The target is the transketolase-like C-terminal domain-containing protein from Candidatus Rokubacteria bacterium (possibly one domain of it), and the binder is a 70-residue minibinder. All structures here are models, and all effects are calculated from the modelled interfaces; nothing has been measured at the bench.

Target sequence: MDARAAPHWDAEDNAVSIFAAGAMVPEAVAAGRRLGEAGVRASVFVVTSPDRLYRGLREGRPYLEELVGADEEGVPVVSVLDGHSHGLAFLGGALGVPQQALGVDDFGQSGTRADLYHHYGIDAPAIARAALTLLGRSG

Starting binder sequence: GLYSVKITKFSRGIIRLEIQPGFTIVILLDDEDIEELDKLETKEELKEFIKKVAKRELGMDVYNVYAINL

Predicted complex (target, then binder):
Amino acid sequence: MDARAAPHWDAEDNAVSIFAAGAMVPEAVAAGRRLGEAGVRASVFVVTSPDRLYRGLREGRPYLEELVGADEEGVPVVSVLDGHSHGLAFLGGALGVPQQALGVDDFGQSGTRADLYHHYGIDAPAIARAALTLLGRSG
Amino acid sequence: GLYSVKITKFSRGIIRLEIQPGFTIVILLDDEDIEELDKLETKEELKEFIKKVAKRELGMDVYNVYAINL
Repeated sequence: MDARAAPHWDAEDNAVSIFAAGAMVPEAVAAGRRLGEAGVRASVFVVTSPDRLYRGLREGRPYLEELVGADEEGVPVVSVLDGHSHGLAFLGGALGVPQQALGVDDFGQSGTRADLYHHYGIDAPAIARAALTLLGRSG
Repeated sequence: GLYSVKITKFSRGIIRLEIQPGFTIVILLDDEDIEELDKLETKEELKEFIKKVAKRELGMDVYNVYAINL
């Protein structure tokens, strides 16, 4: 009765962090808004300098404590780039959390930016779906 | 649209903004922004800086910035 009526894995602690740089920031913000409106707590990290982020994380705990609030500890990460996905793939290991790294790993396609983002799976709906997958909500 | 944003945590180089319940944006400042931030002397200057950065990075027109005890 009690365990089934209030499953702790399905609790209100549904949270995800999205890291985005450059041209992907608007799509990440839109994804974060969609997730928040759907009851998933979303933090969107706007990475203006990926190099500064990488170097900060390598310096360790002082930077981590500034970067990651208590509400983001242990929270899975979606990263999104309009370049190769490996550019922010270091985040999962550095933060000690699961990560799904999105990007453009197959070049040579043509079309508008919107068409390409949809094709490569880095538009707002795709970012939101990646976040839900990390939370175990294949939805 | 016009936004009213709440600063939930502020540290050198990192600005955390609650846009609405369940949706937070964290802006990781570059060195140029940090140098400008270090020169600010008043809460009003800080609020204008945050509005400028939010417009530049997010395309958000922020009309009000408020904080919990900065």

In the starting design, the binder's third strand does much of the docking. Its Thr24, Val26 and Leu28 pair backbone to backbone with the target strand containing Ala42, Val44 and Val46, and Gly22 in the loop before it also pairs with Ala42. Phe23 and Ile25 rest on the target's Val29, with Phe23 also reaching Gly32, Arg33 and Val44. On the first two strands, Lys9, Ser11 and Arg16 face an acidic stretch of the target around Glu65, Glu66 and Glu72. Asp31, at the start of the first helix, forms a salt bridge with the target's Arg52, and Glu57 on the second helix sits against Thr48. This design is the first template.

The first variant carries K9E and R16E, on strands one and two. It is predicted to bind more weakly than the template, which stays in place. Lys9's side chain hydrogen-bonds to the backbone of the target's Glu65, and Arg16 bonds to Leu67's backbone while forming a salt bridge with Glu72. Glu9 holds no steady contact, and Glu16 sits near Glu72 with the same charge. Repulsion from the acidic surface is the likely reason, though the two substitutions aren't separated.

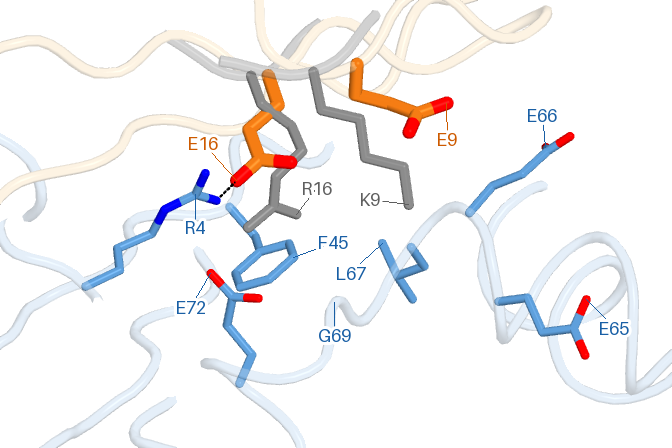
Close-up of K9E and R16E, with the old side chains gray, the new ones orange, and target residues including Glu65, Leu67 and Glu72 blue. Here and below, any dashes link polar atoms that lie close in one sampled model; the discussion ignores those that don't recur across predictions.

Next come K9M and Q20S. Predicted affinity is about level with the template, so neither is kept. Met9 gives up the bond to Glu65's backbone and lies against the target's Glu66 instead. Gln20, at the end of strand two, only grazes Arg33 and Glu37, and Ser20 touches nothing steadily. The unchanged Arg12 gains salt bridges with the target's Glu59 and Glu66, which may offset the lost lysine bond.

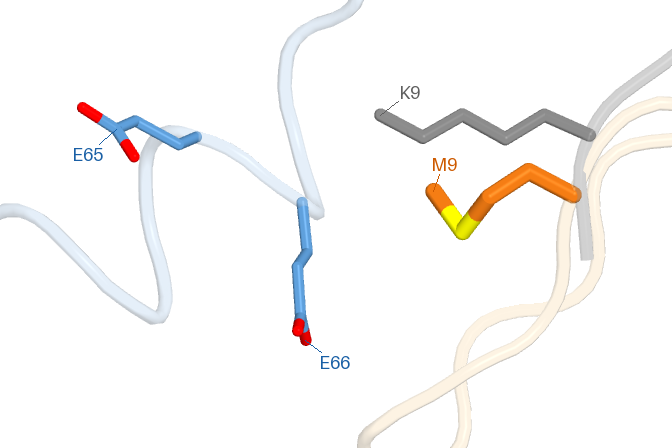
Close-up of K9M beside the target's Glu65 and Glu66.

Another variant pairs G13N, in the loop between strands one and two, with L28I on strand three. It is predicted to bind more tightly and becomes the new template. Gly13 has no steady target contact, whereas Asn13 hydrogen-bonds to the target's Arg52 and Glu66 and rests on Tyr63. Ile28 keeps its backbone pairing with Val46 and its backbone bond to Thr48, and still sits among Val47, Leu53 and Leu67. The polar asparagine probably helps by giving the loop partners it lacked, but the gain belongs to the pair.

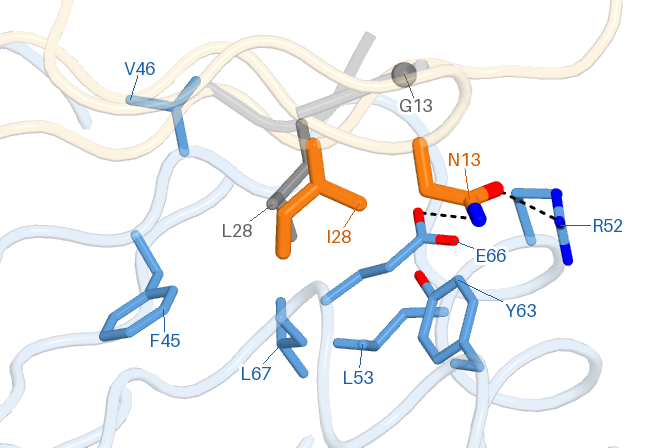
Close-up of G13N and L28I, with target residues including Arg52, Tyr63, Glu66 and Leu67.

On that template, Q20G, G22N and M60I go in together. The modelled interaction is essentially unchanged, and the template stands. Positions 20 and 60 have no steady contact before or after. Asn22 keeps the backbone pairing with Ala42, and its side chain adds a bond to the backbone of the target's Gly36. Phe23, though, loses its touch on Ala42, so the contacts show small changes in both directions.

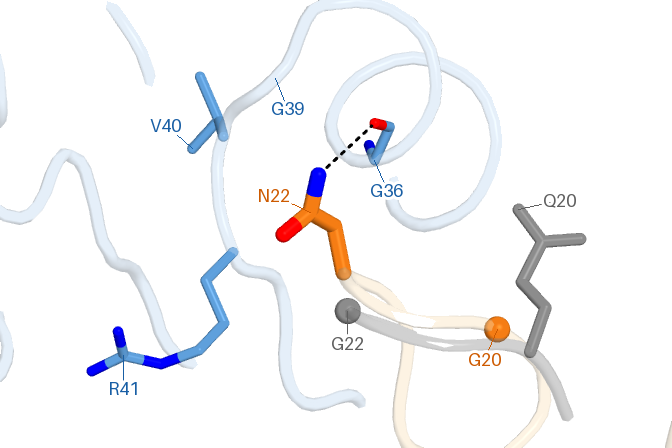
Close-up of G22N and Q20G, with the target's Gly36, Gly39, Val40 and Arg41.

G22W and I25W put two tryptophans at the start of strand three and within it. This variant is predicted to bind far more weakly, and the template is kept. Gly22 pairs with the target's Ala42 and Ile25 rests on Val29, but the model doesn't settle on a trustworthy placement for either tryptophan. The contacts therefore can't explain the drop; a plausible guess is that the side chains are too large for the space.

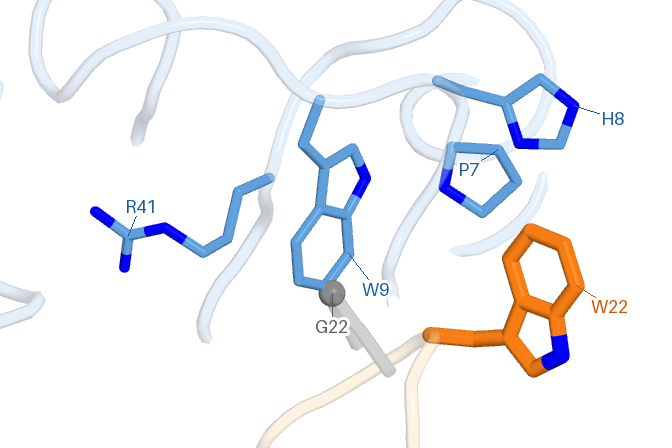
Close-up of G22W, with the target's Pro7, His8, Trp9 and Arg41.

R16M, on strand two, is then combined with R56I and E57K on helix two. The trio is predicted to weaken binding severely, leaving the template unchanged. Met16 loses both the bond to Leu67's backbone and the salt bridge with the target's Glu72. Lys57 only grazes Val46 and Thr48, where Glu57 sits firmly, and position 56 goes from a faint touch on Thr48 to none. Losing arginine's charge opposite Glu72 is a likely contributor, but it can't be isolated here.

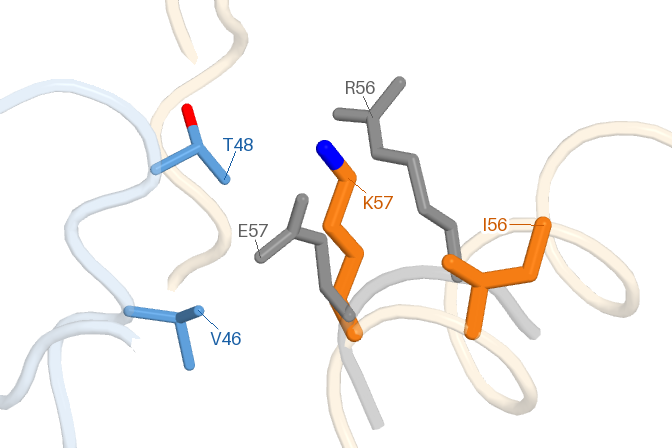
Close-up of E57K and R56I, with the target's Val46 and Thr48.

The following variant has F23W on strand three and D31E at the start of helix one. It is expected to reduce affinity, and the template holds. Trp23 stays on the target's Val29, Gly32 and Arg33 but leaves Ala42 and Val44. Glu31 keeps the negative charge yet only brushes Arg52, while Asp31 has salt bridges with both Arg52 and Arg55. The longer acid may fit this spot less well, though the tryptophan could equally be at fault.

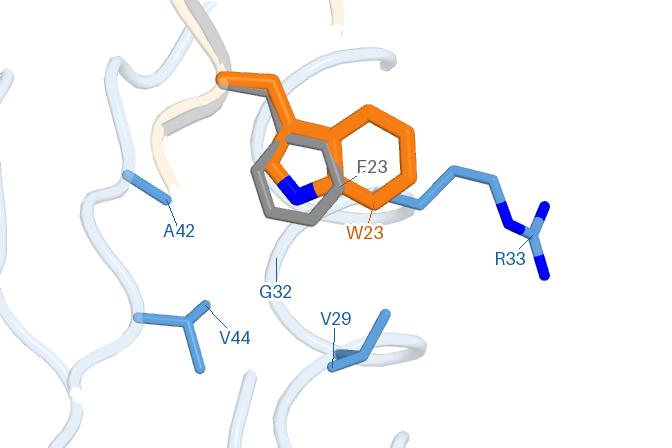
Close-up of F23W, with the target's Val29, Gly32, Arg33, Ala42 and Val44.

F23W appears again, now with D31H and E57K. This time predicted binding is about the same as the template's, which is retained. Trp23 makes the same reduced set of contacts, His31 has no steady partner, and Lys57 barely meets Val25 and Thr48. Asn13 also loses its bond to the target's Arg52. With so much contact gone, the contacts don't explain why affinity is predicted to hold.

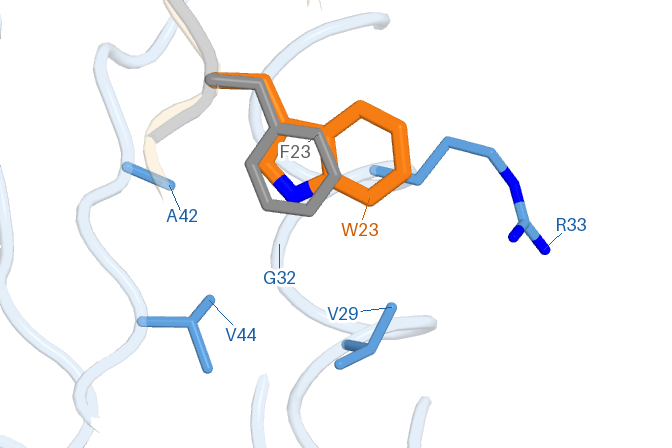
Close-up of F23W in this second combination, with the target's Val29, Gly32, Arg33, Ala42 and Val44.

G22N also returns, alongside D30K in the loop after strand three and L46R on helix two. The modelled interaction gets stronger, and all three substitutions enter the template. Asn22 rests on the target's Gly36 and Arg41 while keeping the backbone pairing with Ala42. Lys30 retains the backbone bond to Thr48 and lays its side chain against that residue. Arg46 touches nothing on the target, so any part it plays is not visible. The added side-chain contact at 22 and 30 is a reasonable, unproven explanation.

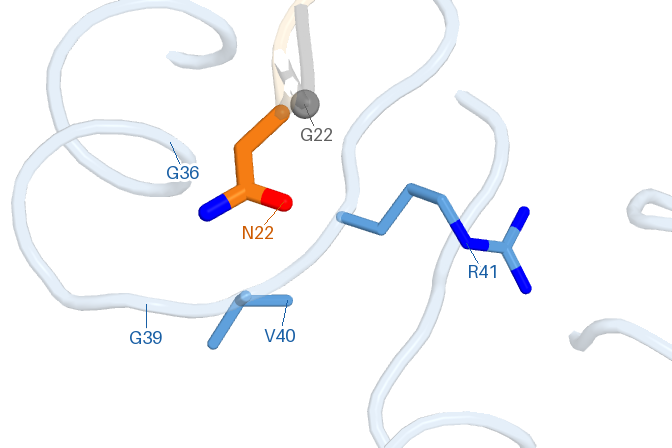
Close-up of G22N, with the target's Gly36, Gly39, Val40 and Arg41.

I14V, F23M and L58A then trim three hydrophobic side chains. The result is predicted to bind far more weakly, and the template stays. Val14 still sits on Leu67 and adds Glu66, and position 58 makes only glancing contact either way. Met23 keeps just the target's Gly32, losing Val29, Arg33 and Val44, while Asn22 and Ile25 lose contacts nearby. Replacing an aromatic ring with a flexible chain probably costs packing here.

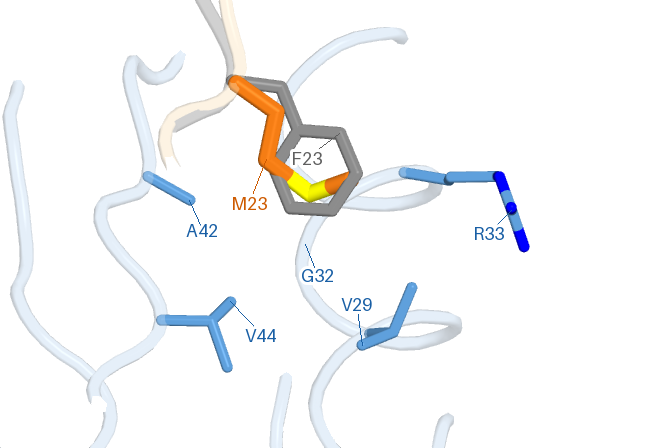
Close-up of F23M, with the target's Val29, Gly32, Arg33, Ala42 and Val44.

N22M, L29M and K30Y all fall in or beside the loops flanking strand three. Together they are predicted to weaken binding by a large margin, so none is adopted. Met22 only skims Gly36 and gives up the backbone pairing with the target's Ala42. Met29 has no steady contact, and Tyr30 spreads over Thr48, Ser49 and Arg52 but drops the backbone bond to Thr48. The extra aromatic contact evidently doesn't compensate, perhaps because backbone pairing is lost.

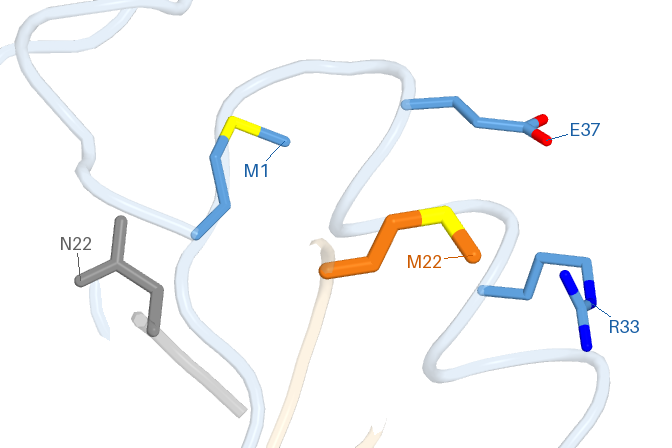
Close-up of N22M, with the old binder laid onto the new pose and the target's Met1, Arg33 and Glu37.

N22L, I25L and L58F follow. Affinity is expected to fall steeply, and the template is untouched. Leu22 moves to the target's Arg33 and Glu37 and loses the pairing with Ala42. Leu25 leaves Val29 for Val44 and Val46, and Phe58 settles on Val25 and Val46. Hydrophobic contact is therefore rearranged more than removed; a greasy leucine beside two charged residues is one likely penalty.

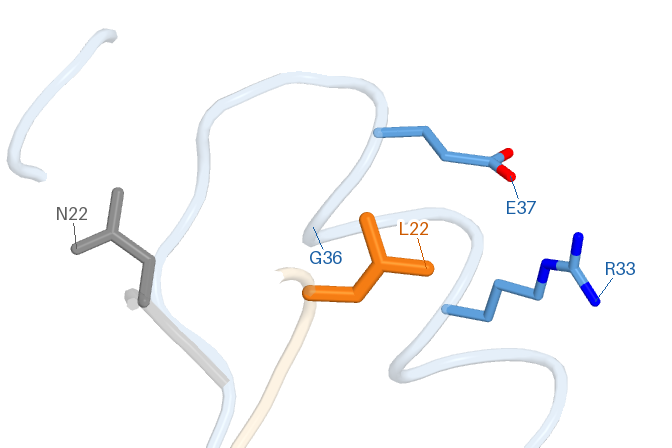
Close-up of N22L, with the old binder laid onto the new pose and the target's Arg33, Gly36 and Glu37.

N13M, F23Y and K30S make up another variant. It is predicted to bind more weakly than the template, which remains. Met13 rests on Tyr63, Glu66 and Leu67 but can't replace asparagine's hydrogen bonds to the target's Arg52 and Glu66. Tyr23 keeps phenylalanine's contacts and adds a bond to Val29's backbone. Ser30 keeps the backbone bond to Thr48 without the side-chain contact. Lost polarity at 13 is a fair suspect, unseparated from the rest.

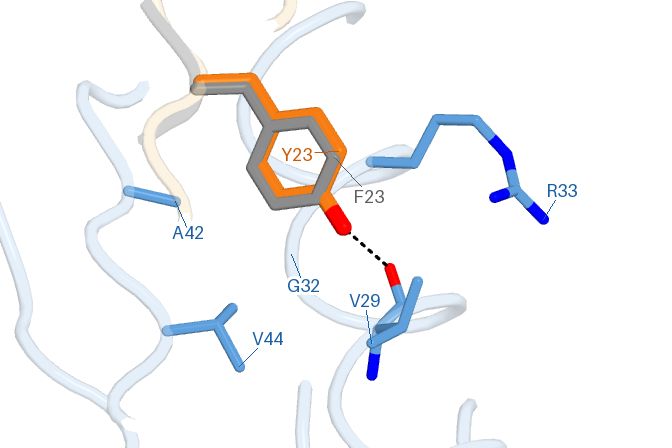
Close-up of F23Y, with the target's Val29, Gly32, Arg33, Ala42 and Val44.

With I14H, T24A and D31Q, the modelled interaction gets weaker, and the template doesn't change. His14 gains a bond to the backbone of the target's Glu66, and Ala24 preserves the backbone pairing with Ala42 and Val44. Gln31, however, only brushes Arg52, and Arg16 shifts toward Asp71, losing its bond to Leu67's backbone. Removing Asp31's charge, and with it two salt bridges, probably contributes.

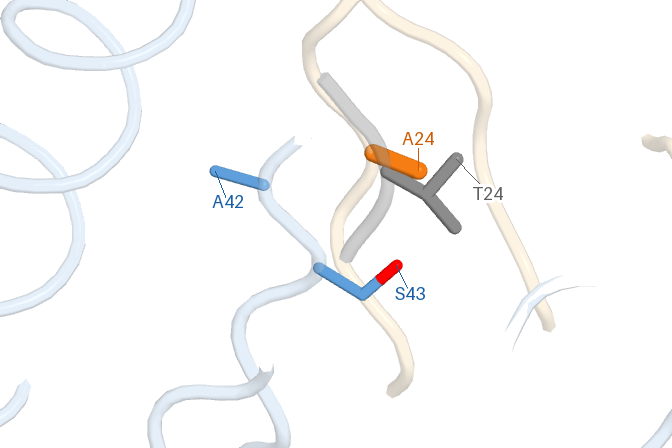
Close-up of T24A, with the target's Ala42 and Ser43.

F23Y, D31A and R56G are tried as a set. This variant is predicted to bind much more weakly, so the template carries on. Tyr23 now touches Gly32, Arg33 and Ala42 but not Val29 or Val44. Ala31 loses both arginine partners on the target, and Gly56 loses a faint contact with Thr48. Asn13's bond to Arg52 and Lys30's backbone bond to Thr48 disappear too. An uncharged alanine can't answer the target's arginines, which likely accounts for part of the loss.

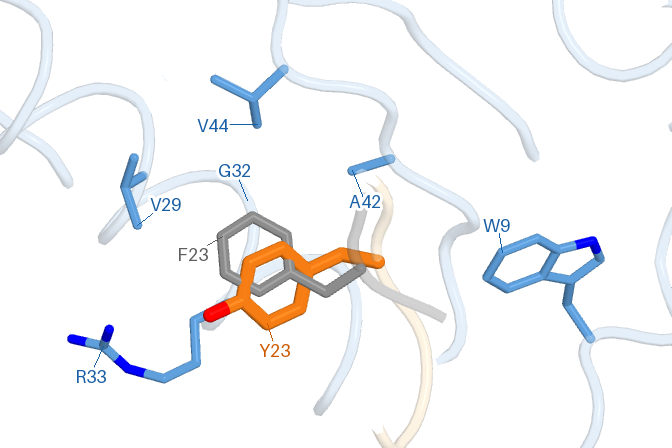
Close-up of F23Y in this set, with target residues including Trp9, Val29, Arg33 and Val44.

S11R, R16W and I34D span strands one and two and helix one. The combination is predicted to weaken binding greatly, and the template is kept. Arg11 forms a salt bridge with the target's Glu66, and Asp34 forms one with Arg52, where Ile34 had merely rested. Trp16, by contrast, sits on Leu67 and loses both the bond to its backbone and the salt bridge with Glu72. Uncharged tryptophan is a poor substitute beside an acid, which may outweigh the gains.

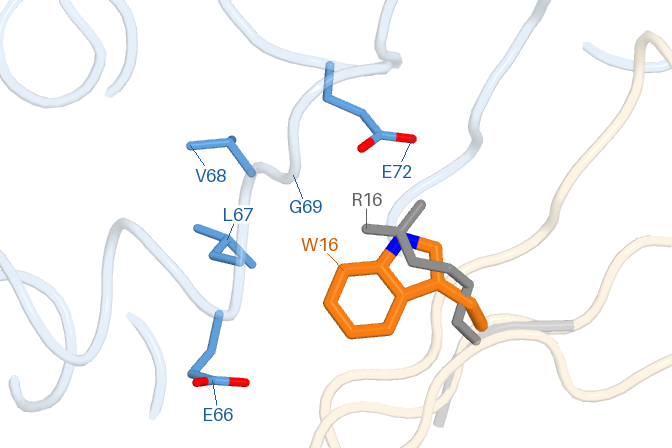
Close-up of R16W, with target residues including Glu66, Leu67, Gly69 and Glu72.

The best design overall is thus the template carrying G13N, L28I, G22N, D30K and L46R. It is predicted to bind far more tightly than the starting design.

Final binder sequence: GLYSVKITKFSRNIIRLEIQPNFTIVIILKDEDIEELDKLETKEERKEFIKKVAKRELGMDVYNVYAINL

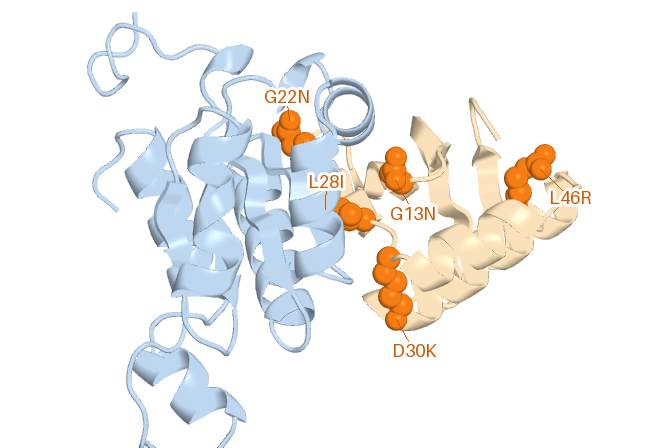
The whole final complex, with the target pale blue, the binder pale orange, and the side chains that differ from the start shown as orange spheres.

So what does this target want from a binder? The predictions favor a third strand that keeps its backbone pairing with Ala42, Val44 and Val46, with phenylalanine at 23 and isoleucine at 25 and 28. Tryptophan, tyrosine and methionine at 23 never improve the prediction, though each is tested only in company. At 22, asparagine is the side chain to choose: tryptophan, methionine and leucine all appear in variants with large predicted losses. Opposite the target's Glu65, Glu66 and Glu72, keep arginine at 16 and avoid acids; lysine at 9 looks useful, but methionine is tolerated in one combination. Asparagine at 13 suits the polar pocket of Arg52, Tyr63 and Glu66 better than the methionine variant suggests. Aspartate at 31 matches Arg52 and Arg55, although one variant without it holds level. Lysine at 30 belongs to a favorable set, while the serine and tyrosine sets fall behind. Since nearly every result blends several substitutions, the sensible next step is to test these positions one at a time.